Engineer: The target is the propanediol utilization polyhedral body protein PduT, from Holophagaceae.

Target sequence: MATANPNLVPTLGILELSSIAKGLQVADLMLKKAEVRLLKAGPVGAGKFMIHLTGMEADLLEAVEEGHLHSDPFLVSWTYIPNLHPQVLAALQKEKSVELHTDAVGIVEGQALAALVQAADRAVKTTAVRLLELTYNLDLGGKGYFTFTGDLSEVEAALASAEELLREEAAFVHSEILARPHDIIQGLVLEGLESSCF

Starting minibinder: MSSSENSEKIRRKFREIAKMIKARAGSDPEIVSDLARILRVALRLFDRDPGPNPAPNVRSYEQIFELLSERIERLP

The two are predicted to dock like this:
Amino acid sequence: MATANPNLVPTLGILELSSIAKGLQVADLMLKKAEVRLLKAGPVGAGKFMIHLTGMEADLLEAVEEGHLHSDPFLVSWTYIPNLHPQVLAALQKEKSVELHTDAVGIVEGQALAALVQAADRAVKTTAVRLLELTYNLDLGGKGYFTFTGDLSEVEAALASAEELLREEAAFVHSEILARPHDIIQGLVLEGLESSCF
Amino acid sequence: MSSSENSEKIRRKFREIAKMIKARAGSDPEIVSDLARILRVALRLFDRDPGPNPAPNVRSYEQIFELLSERIERLP
Repeated sequence: MATANPNLVPTLGILELSSIAKGLQVADLMLKKAEVRLLKAGPVGAGKFMIHLTGMEADLLEAVEEGHLHSDPFLVSWTYIPNLHPQVLAALQKEKSVELHTDAVGIVEGQALAALVQAADRAVKTTAVRLLELTYNLDLGGKGYFTFTGDLSEVEAALASAEELLREEAAFVHSEILARPHDIIQGLVLEGLESSCF
Repeated sequence: MSSSENSEKIRRKFREIAKMIKARAGSDPEIVSDLARILRVALRLFDRDPGPNPAPNVRSYEQIFELLSERIERLP
């Protein structure tokens, strides 16, 4: 048993497929290929299927390769993230942010969800922003979003970085900055917008 | 950056990392074997990443190269 922070996942692999049936088959093939651990697999909106795996770097990359090999023609996106930031892991596991107040708030919306996770990871690794939520679920039409807070300049930098990555992957939908959110909006963002779903 | 420019940048980096691993062939064999395995799998992924997808997964390859470089630097 490692003595390190139990919330650390050293490496994350993600495949996003546009078929639930193919997604389930691919998840099975990936798990059989190498010694990896399934964090989560299941449907998201628009009939897509997400697979989250972790494991040692080489084993995980072999599993990702196996999934990639068998995903045609349904692969929407994939990513491989060594040294995943703890804030991103916490958000993926639906753990509430520890933040009690917002500064400026950024929100980024994407349509390729593996790319969205990588954009969130880059944002928190390269700026001082704090991740508030990273959400994709059945009700979001196959899109997802993440929210973050920090000094305005840091929020601007994080948003620009995420947008650049998402545009390179043809995954960008939209983003906004709330420089000083209204107190009611601050409350919604801190609770997590998913809690406010109709 | 265009998909063609990204691909050439990534191919150049594969060649650089391969040379760095070869230069350390006398080091810890378990670690060198793991590095070589990661590079081989990444190269197979890269060679299969077909043209109609707007880009190879540039950020993932960059992070793989960072991982390999960091591990190589730790070799005695």

Analyst: All structures and binding effects here are computed, not measured.

Engineer: What happens with L45→T, Q63→E and R71→Y in the binder?

Analyst: Predicted affinity is far lower, and no reliable pose emerges. In the starting design, L45 on helix 2 rests against the target's L61, E65, H68 and W78. On helix 3, Q63 hydrogen-bonds to target K125 and R71 forms a salt bridge with target E57. Threonine offers less hydrophobic surface and tyrosine has no positive charge, so either could contribute.

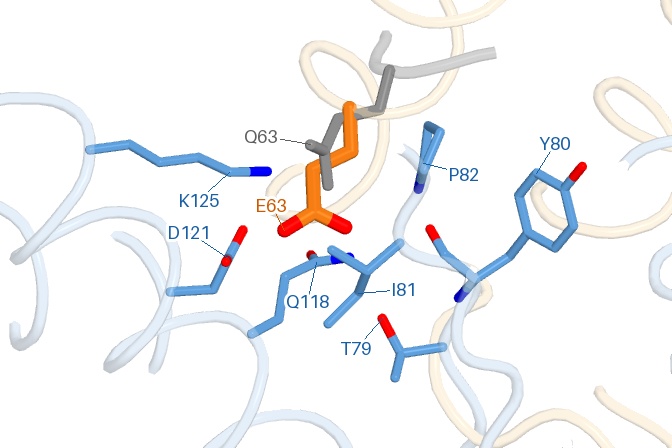
Q63→E is overlaid on the earlier pose near target P82 and K125, with the old side chain gray, the new one orange and target residues blue. Here and below, any dashes link polar atoms that lie close in one sampled model; the text goes by what most predictions agree on, which may be fewer bonds.

Engineer: What about L45→H, R59→H and I64→D?

Analyst: The modelled interface deteriorates sharply, leaving the binder's placement uncertain. On helix 3, R59 normally lies against target Q118, R122 and L165, and I64 against target L61 and Y80. Putting polar groups in place of both hydrophobic side chains is a plausible cause.

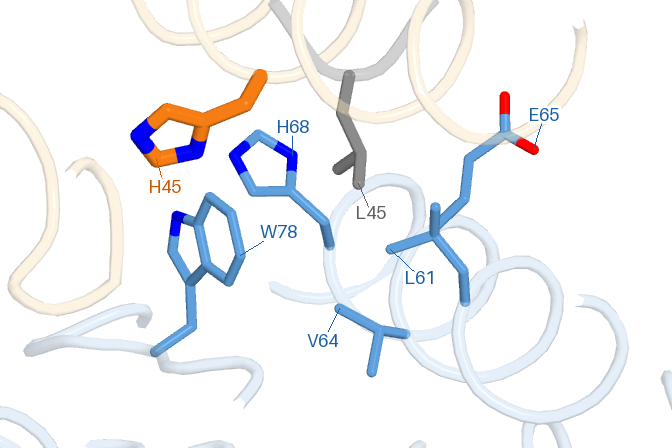
L45→H is overlaid on the earlier pose among target L61, E65, H68 and W78.

Engineer: And A42→Q, R48→M and V58→A?

Analyst: This mutant underperforms badly in silico and has no dependable pose. The binder's A42 and V58 only graze the target, whereas R48 on helix 2 hydrogen-bonds to target H68 and leans on L69. Methionine cannot donate that bond, though a larger residue at 42 might also crowd the interface.

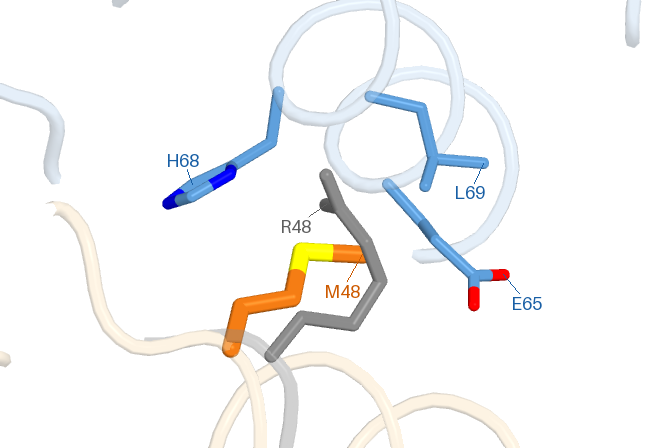
R48→M is shown with target E65, H68 and L69.

Engineer: How do L45→Y, R48→Q and Y61→L fare?

Analyst: Predicted binding is greatly reduced, and the pose is unresolved. The binder's L45 and Y61, the latter on helix 3, both ordinarily touch target W78. Reshaping both may spoil the fit around that ring, while glutamine lacks arginine's reach and charge.

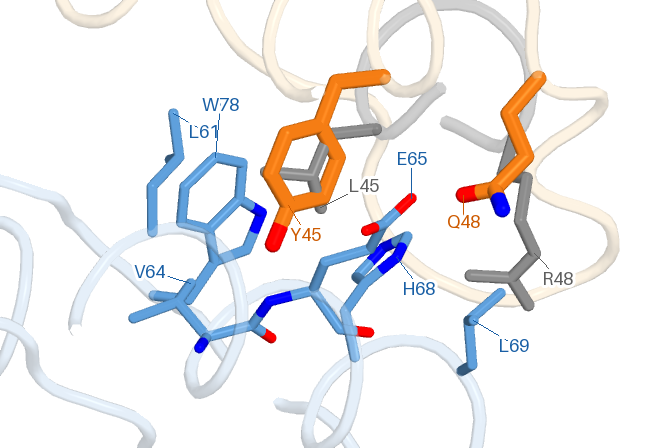
L45→Y and R48→Q appear beside target E65, H68, L69 and W78.

Engineer: Suppose we take L45→F, R48→K and L67→R.

Analyst: That is predicted to diminish binding substantially. F45 picks up target V64 but loses L61, and K48 gives up the hydrogen bond to target H68. Binder Q63 also loses its bond to target K125. On helix 3, R67 keeps leucine's contacts with target E57 and P82 and adds a salt bridge to E57, apparently too little to compensate.

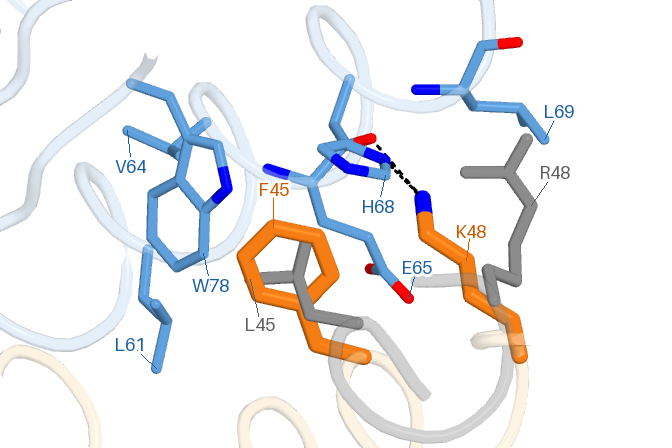
L45→F and R48→K are drawn with target L61, V64, E65 and H68.

Engineer: What do R37→E, V41→I and A55→E do?

Analyst: The modelled interface deteriorates markedly. R37 on helix 2 has salt bridges to target D59 and E62. Glutamate removes both and puts a negative charge near E62, the likeliest problem. I41 retains valine's contacts with target L61, E62 and E65, and binder E55, in the loop before helix 3, has no lasting contact.

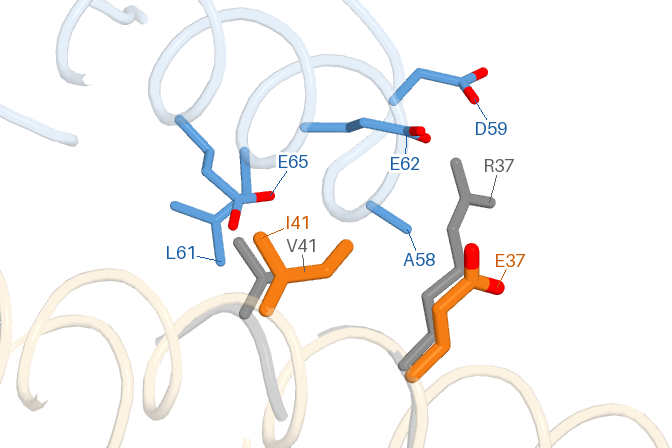
V41→I and R37→E are shown with target A58, D59, L61, E62 and E65.

Engineer: And R37→G, R48→F and E70→T?

Analyst: Predicted affinity is much lower. Glycine abandons the salt bridges at 37, while F48 lies against target H68 and L69 without arginine's hydrogen bond. T70 loses only a glancing contact with target N83. The result suggests these arginines matter for their polar tips.

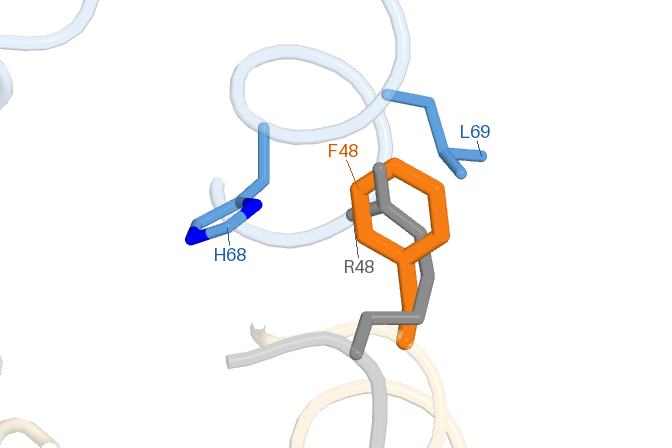
R48→F sits beside target H68 and L69.

Engineer: What about S7→V, R44→K and P54→R?

Analyst: Predicted binding is improved, and all three replacements carry forward in the best design so far. V7 on helix 1 makes no stable target contact. K44 on helix 2 stays against target E65 but loses the salt bridge. Loop position 54 goes from brushing target E168 and A170 to brushing H68 and L75. Binder R48 gains packing on target H68 and a hydrogen bond to the E65 backbone, which may explain the gain, though no replacement is isolated.

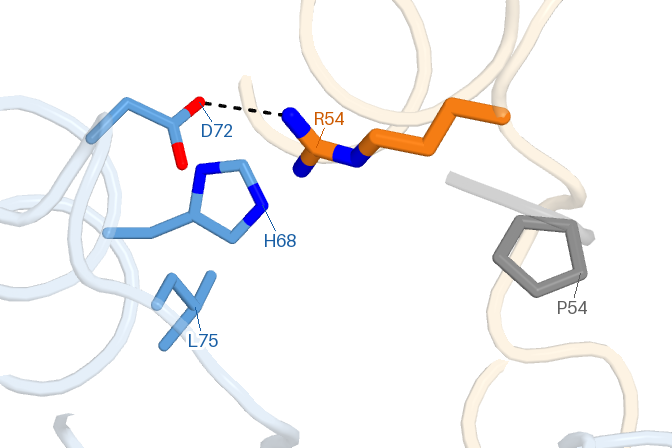
P54→R is shown near target H68, D72 and L75, with the old binder overlaid on the new pose.

Engineer: On that background, what about I38→R, L45→V and S60→H?

Analyst: The mutant heavily underperforms in silico, with no trustworthy pose. I38 on helix 2 normally touches target A58. S60 on helix 3 fits against target W78 and hydrogen-bonds to T79, Q118 and the Y80 backbone. Histidine may be too large there, and valine shortens the reach of position 45.

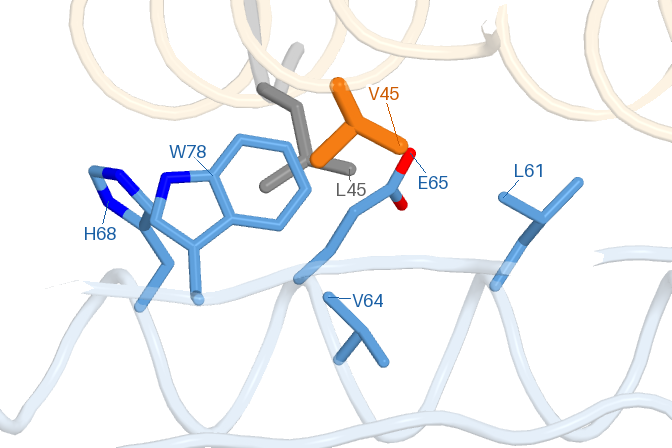
L45→V is drawn among target L61, V64, E65, H68 and W78.

Engineer: How about R59→K, E70→A and R71→L?

Analyst: Predicted binding is reduced. L71 forfeits the salt bridge to target E57, and A70 has no lasting contact. K59 stops packing on target R122 but remains near its like charge. The binder's R48 and Q63 also lose their hydrogen bonds, so the cost may be spread around.

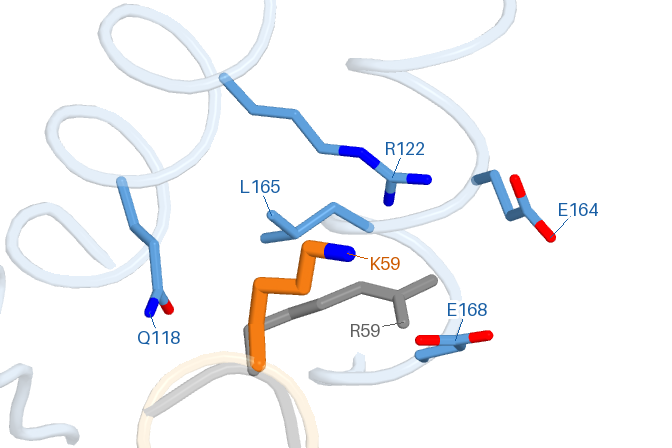
R59→K appears with target Q118, R122, L165 and E168.

Engineer: What follows from I38→W, L45→I and D49→S?

Analyst: The modelled interface deteriorates severely. W38 adds target E57 and I45 adds L61 and V64, so extra contact is no guarantee. In the loop, S49 loses aspartate's contact with target W78. Binder R37 also loses its salt bridge to target D59, perhaps displaced by the neighboring tryptophan.

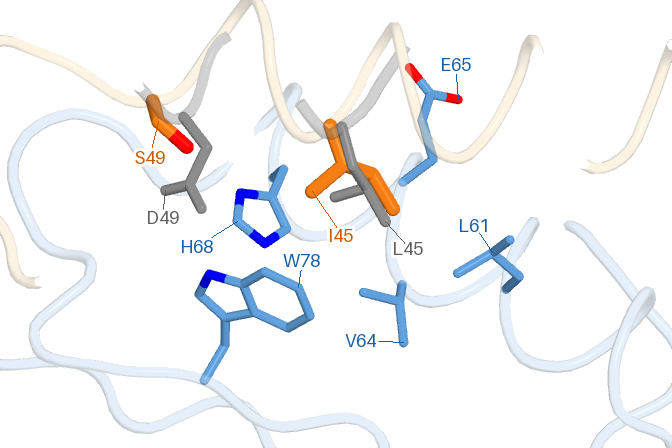
L45→I and D49→S are shown with target L61, V64, H68 and W78.

Engineer: And I38→F, R48→M and N57→D?

Analyst: These are predicted to diminish binding greatly. F38 reaches further, to target E57, L61 and Y80, but M48 only packs where arginine bonds to target E65 and H68. In the binder's loop, D57 loses asparagine's hydrogen bond to the target W78 backbone and brings negative charge near E169. The polar losses probably outweigh the added packing.

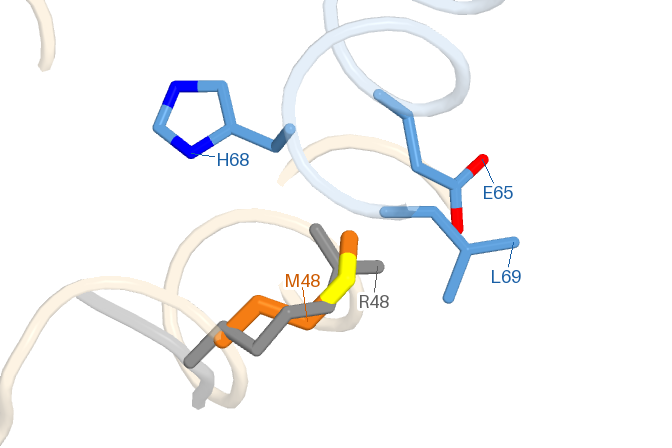
R48→M is drawn against target E65, H68 and L69.

Engineer: What about A55→V, P56→L and R59→H?

Analyst: The modelled interface improves, making this the best design so far, with all three kept. In the loop, V55 now packs against target E169, which L56, like proline, only skims. H59 retains target L165, hydrogen-bonds to E168 and removes the like-charge pairing with R122. Binder P52 and R54 also settle against target D72, P73 and L75. Any of this could help. R59→H also appears in an earlier poor mutant, so its companions probably account for that result.

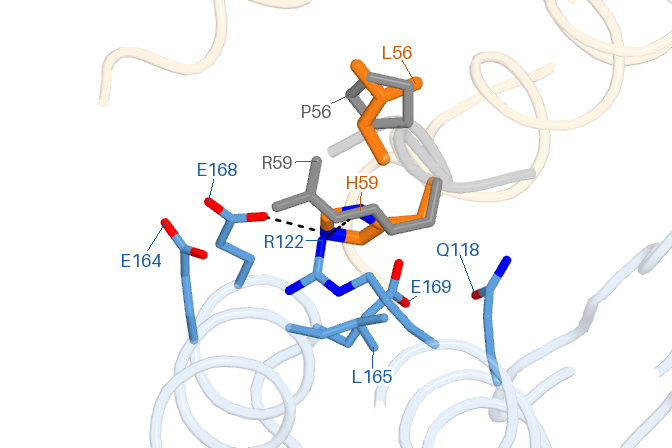
R59→H and P56→L are shown with target R122, L165, E168 and E169.

Engineer: From there, what do K44→F, N57→H and L67→Y give?

Analyst: Predicted affinity is far lower. F44 still touches target E65, and Y67 adds a hydrogen bond to target E57. H57 bonds to target W78, but no longer through its backbone. Binder L45 loses target W78 and R48 loses both hydrogen bonds, suggesting that the rings disturb how helix 2 sits.

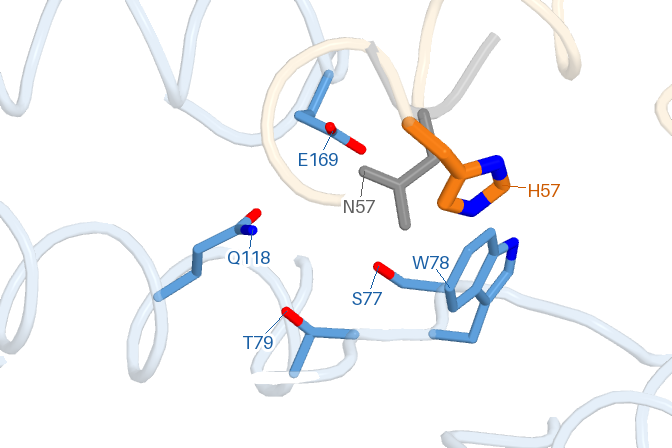
N57→H appears near target W78, T79 and E169.

Engineer: And R37→L, I64→E and R71→K?

Analyst: Predicted binding is drastically reduced, with no credible pose. Leucine cannot pair with target D59 and E62, and glutamate puts charge where isoleucine meets target L61 and Y80. Lysine at least preserves the charge at 71, making it the least obvious suspect.

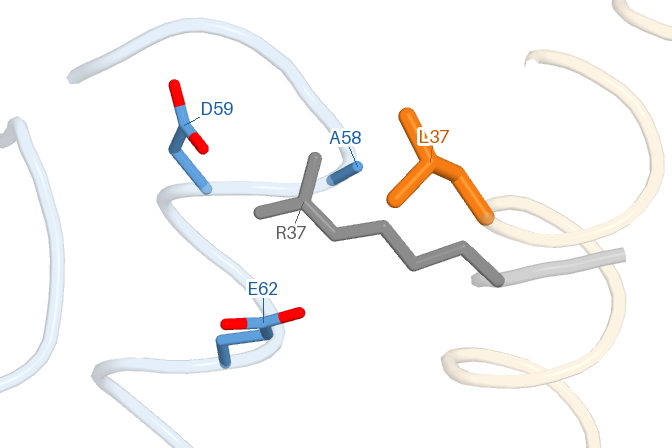
R37→L is overlaid on the earlier pose by target A58, D59 and E62.

Engineer: How do K22→E, I38→M and Y61→F fare?

Analyst: Predicted binding is essentially unchanged, so the best design so far stays. E22 on helix 1 has no stable target contact. F61 still packs on target W78, suggesting the hydroxyl is dispensable. Flexible M38 adds target L61, while binder L45 loses it. Elsewhere, binder D49 gains a hydrogen bond to target W78 and H59 loses its bond to target E168, so the changes may cancel.

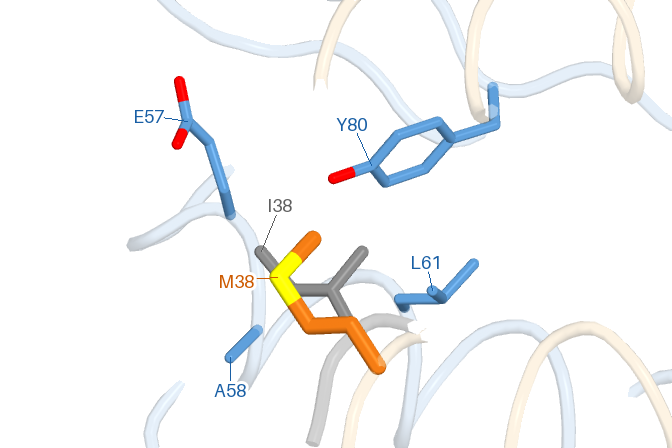
I38→M is drawn with target E57, A58, L61 and Y80.

Engineer: What about S4→A, Q63→E and R71→I?

Analyst: In silico it underperforms by a wide margin, and its pose is unclear. S4 on helix 1 has no regular target contact to lose. Isoleucine cannot form the salt bridge to target E57, but leucine there accompanies a smaller decline. That casts some suspicion on acidic E63, where glutamine lies against target P82.

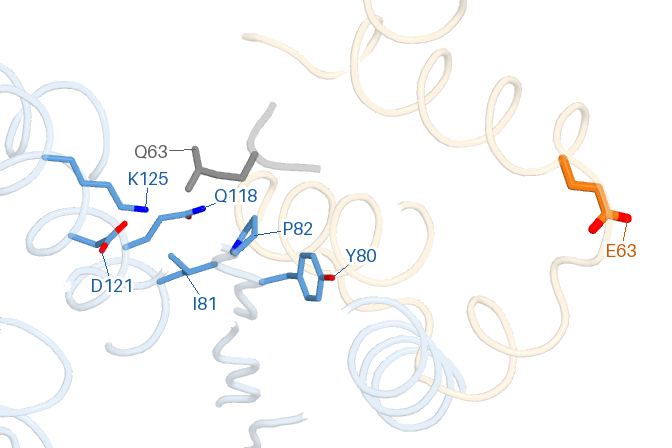
Q63→E is overlaid on the earlier pose near target P82, D121 and K125.

Engineer: And N57→L, Q63→D and L67→I?

Analyst: The modelled interface deteriorates steeply. L57 touches target W78 but cannot bond to its backbone, and I67 keeps target P82 while losing E57. D63 gains a hydrogen bond to target Q118, yet binder P52 pulls away from target D72 and P73. The missing backbone bond may loosen the loop.

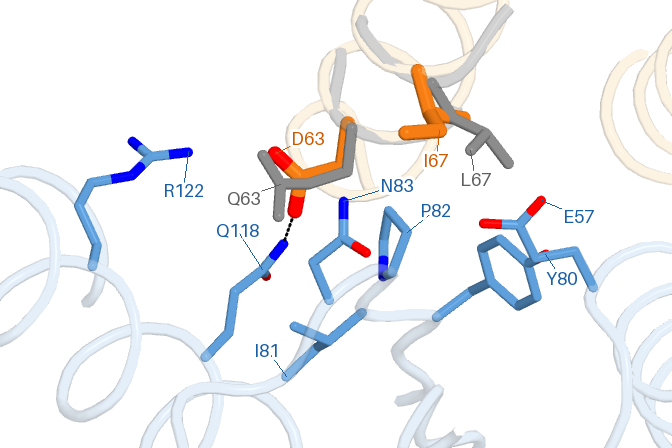
Q63→D and L67→I are shown with target E57, P82 and Q118.

Engineer: Which design is best overall?

Analyst: The one carrying S7→V, R44→K, P54→R, A55→V, P56→L and R59→H. It outperforms the start in silico, and its interface is predicted with confidence.

Final sequence: MSSSENVEKIRRKFREIAKMIKARAGSDPEIVSDLARILRVALKLFDRDPGPNRVLNVHSYEQIFELLSERIERLP

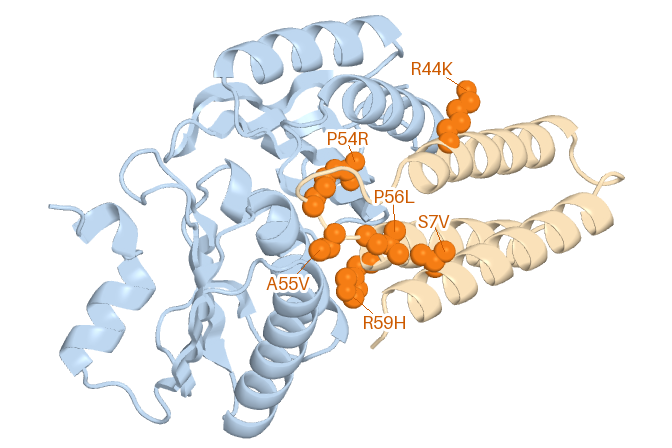
The final complex has the target in pale blue, the binder in pale orange and the changed side chains as orange spheres.

Engineer: What does this target want from a binder?

Analyst: The predictions favor a hydrophobic center, with binder V41, L45 and I64 around target L61, and L45 and an aromatic residue at 61 against target W78. Around it, they favor arginines: R37 for target D59 and E62, R48 for E65 and H68, and R71 for E57. Binder N57 and S60 supply compact hydrogen-bonding groups for the target's W78 to Y80 strand, while Q63 and L67 cover target P82. A loop carrying R54 and V55, followed by H59, appears to suit the target's L75, E169 and E168.

The predictions argue against acids at binder positions 37, 57, 63 and 64, bulky rings at 38, and replacing L45, R48 or N57. Since every mutant combines replacements, each of these single-position preferences remains an inference.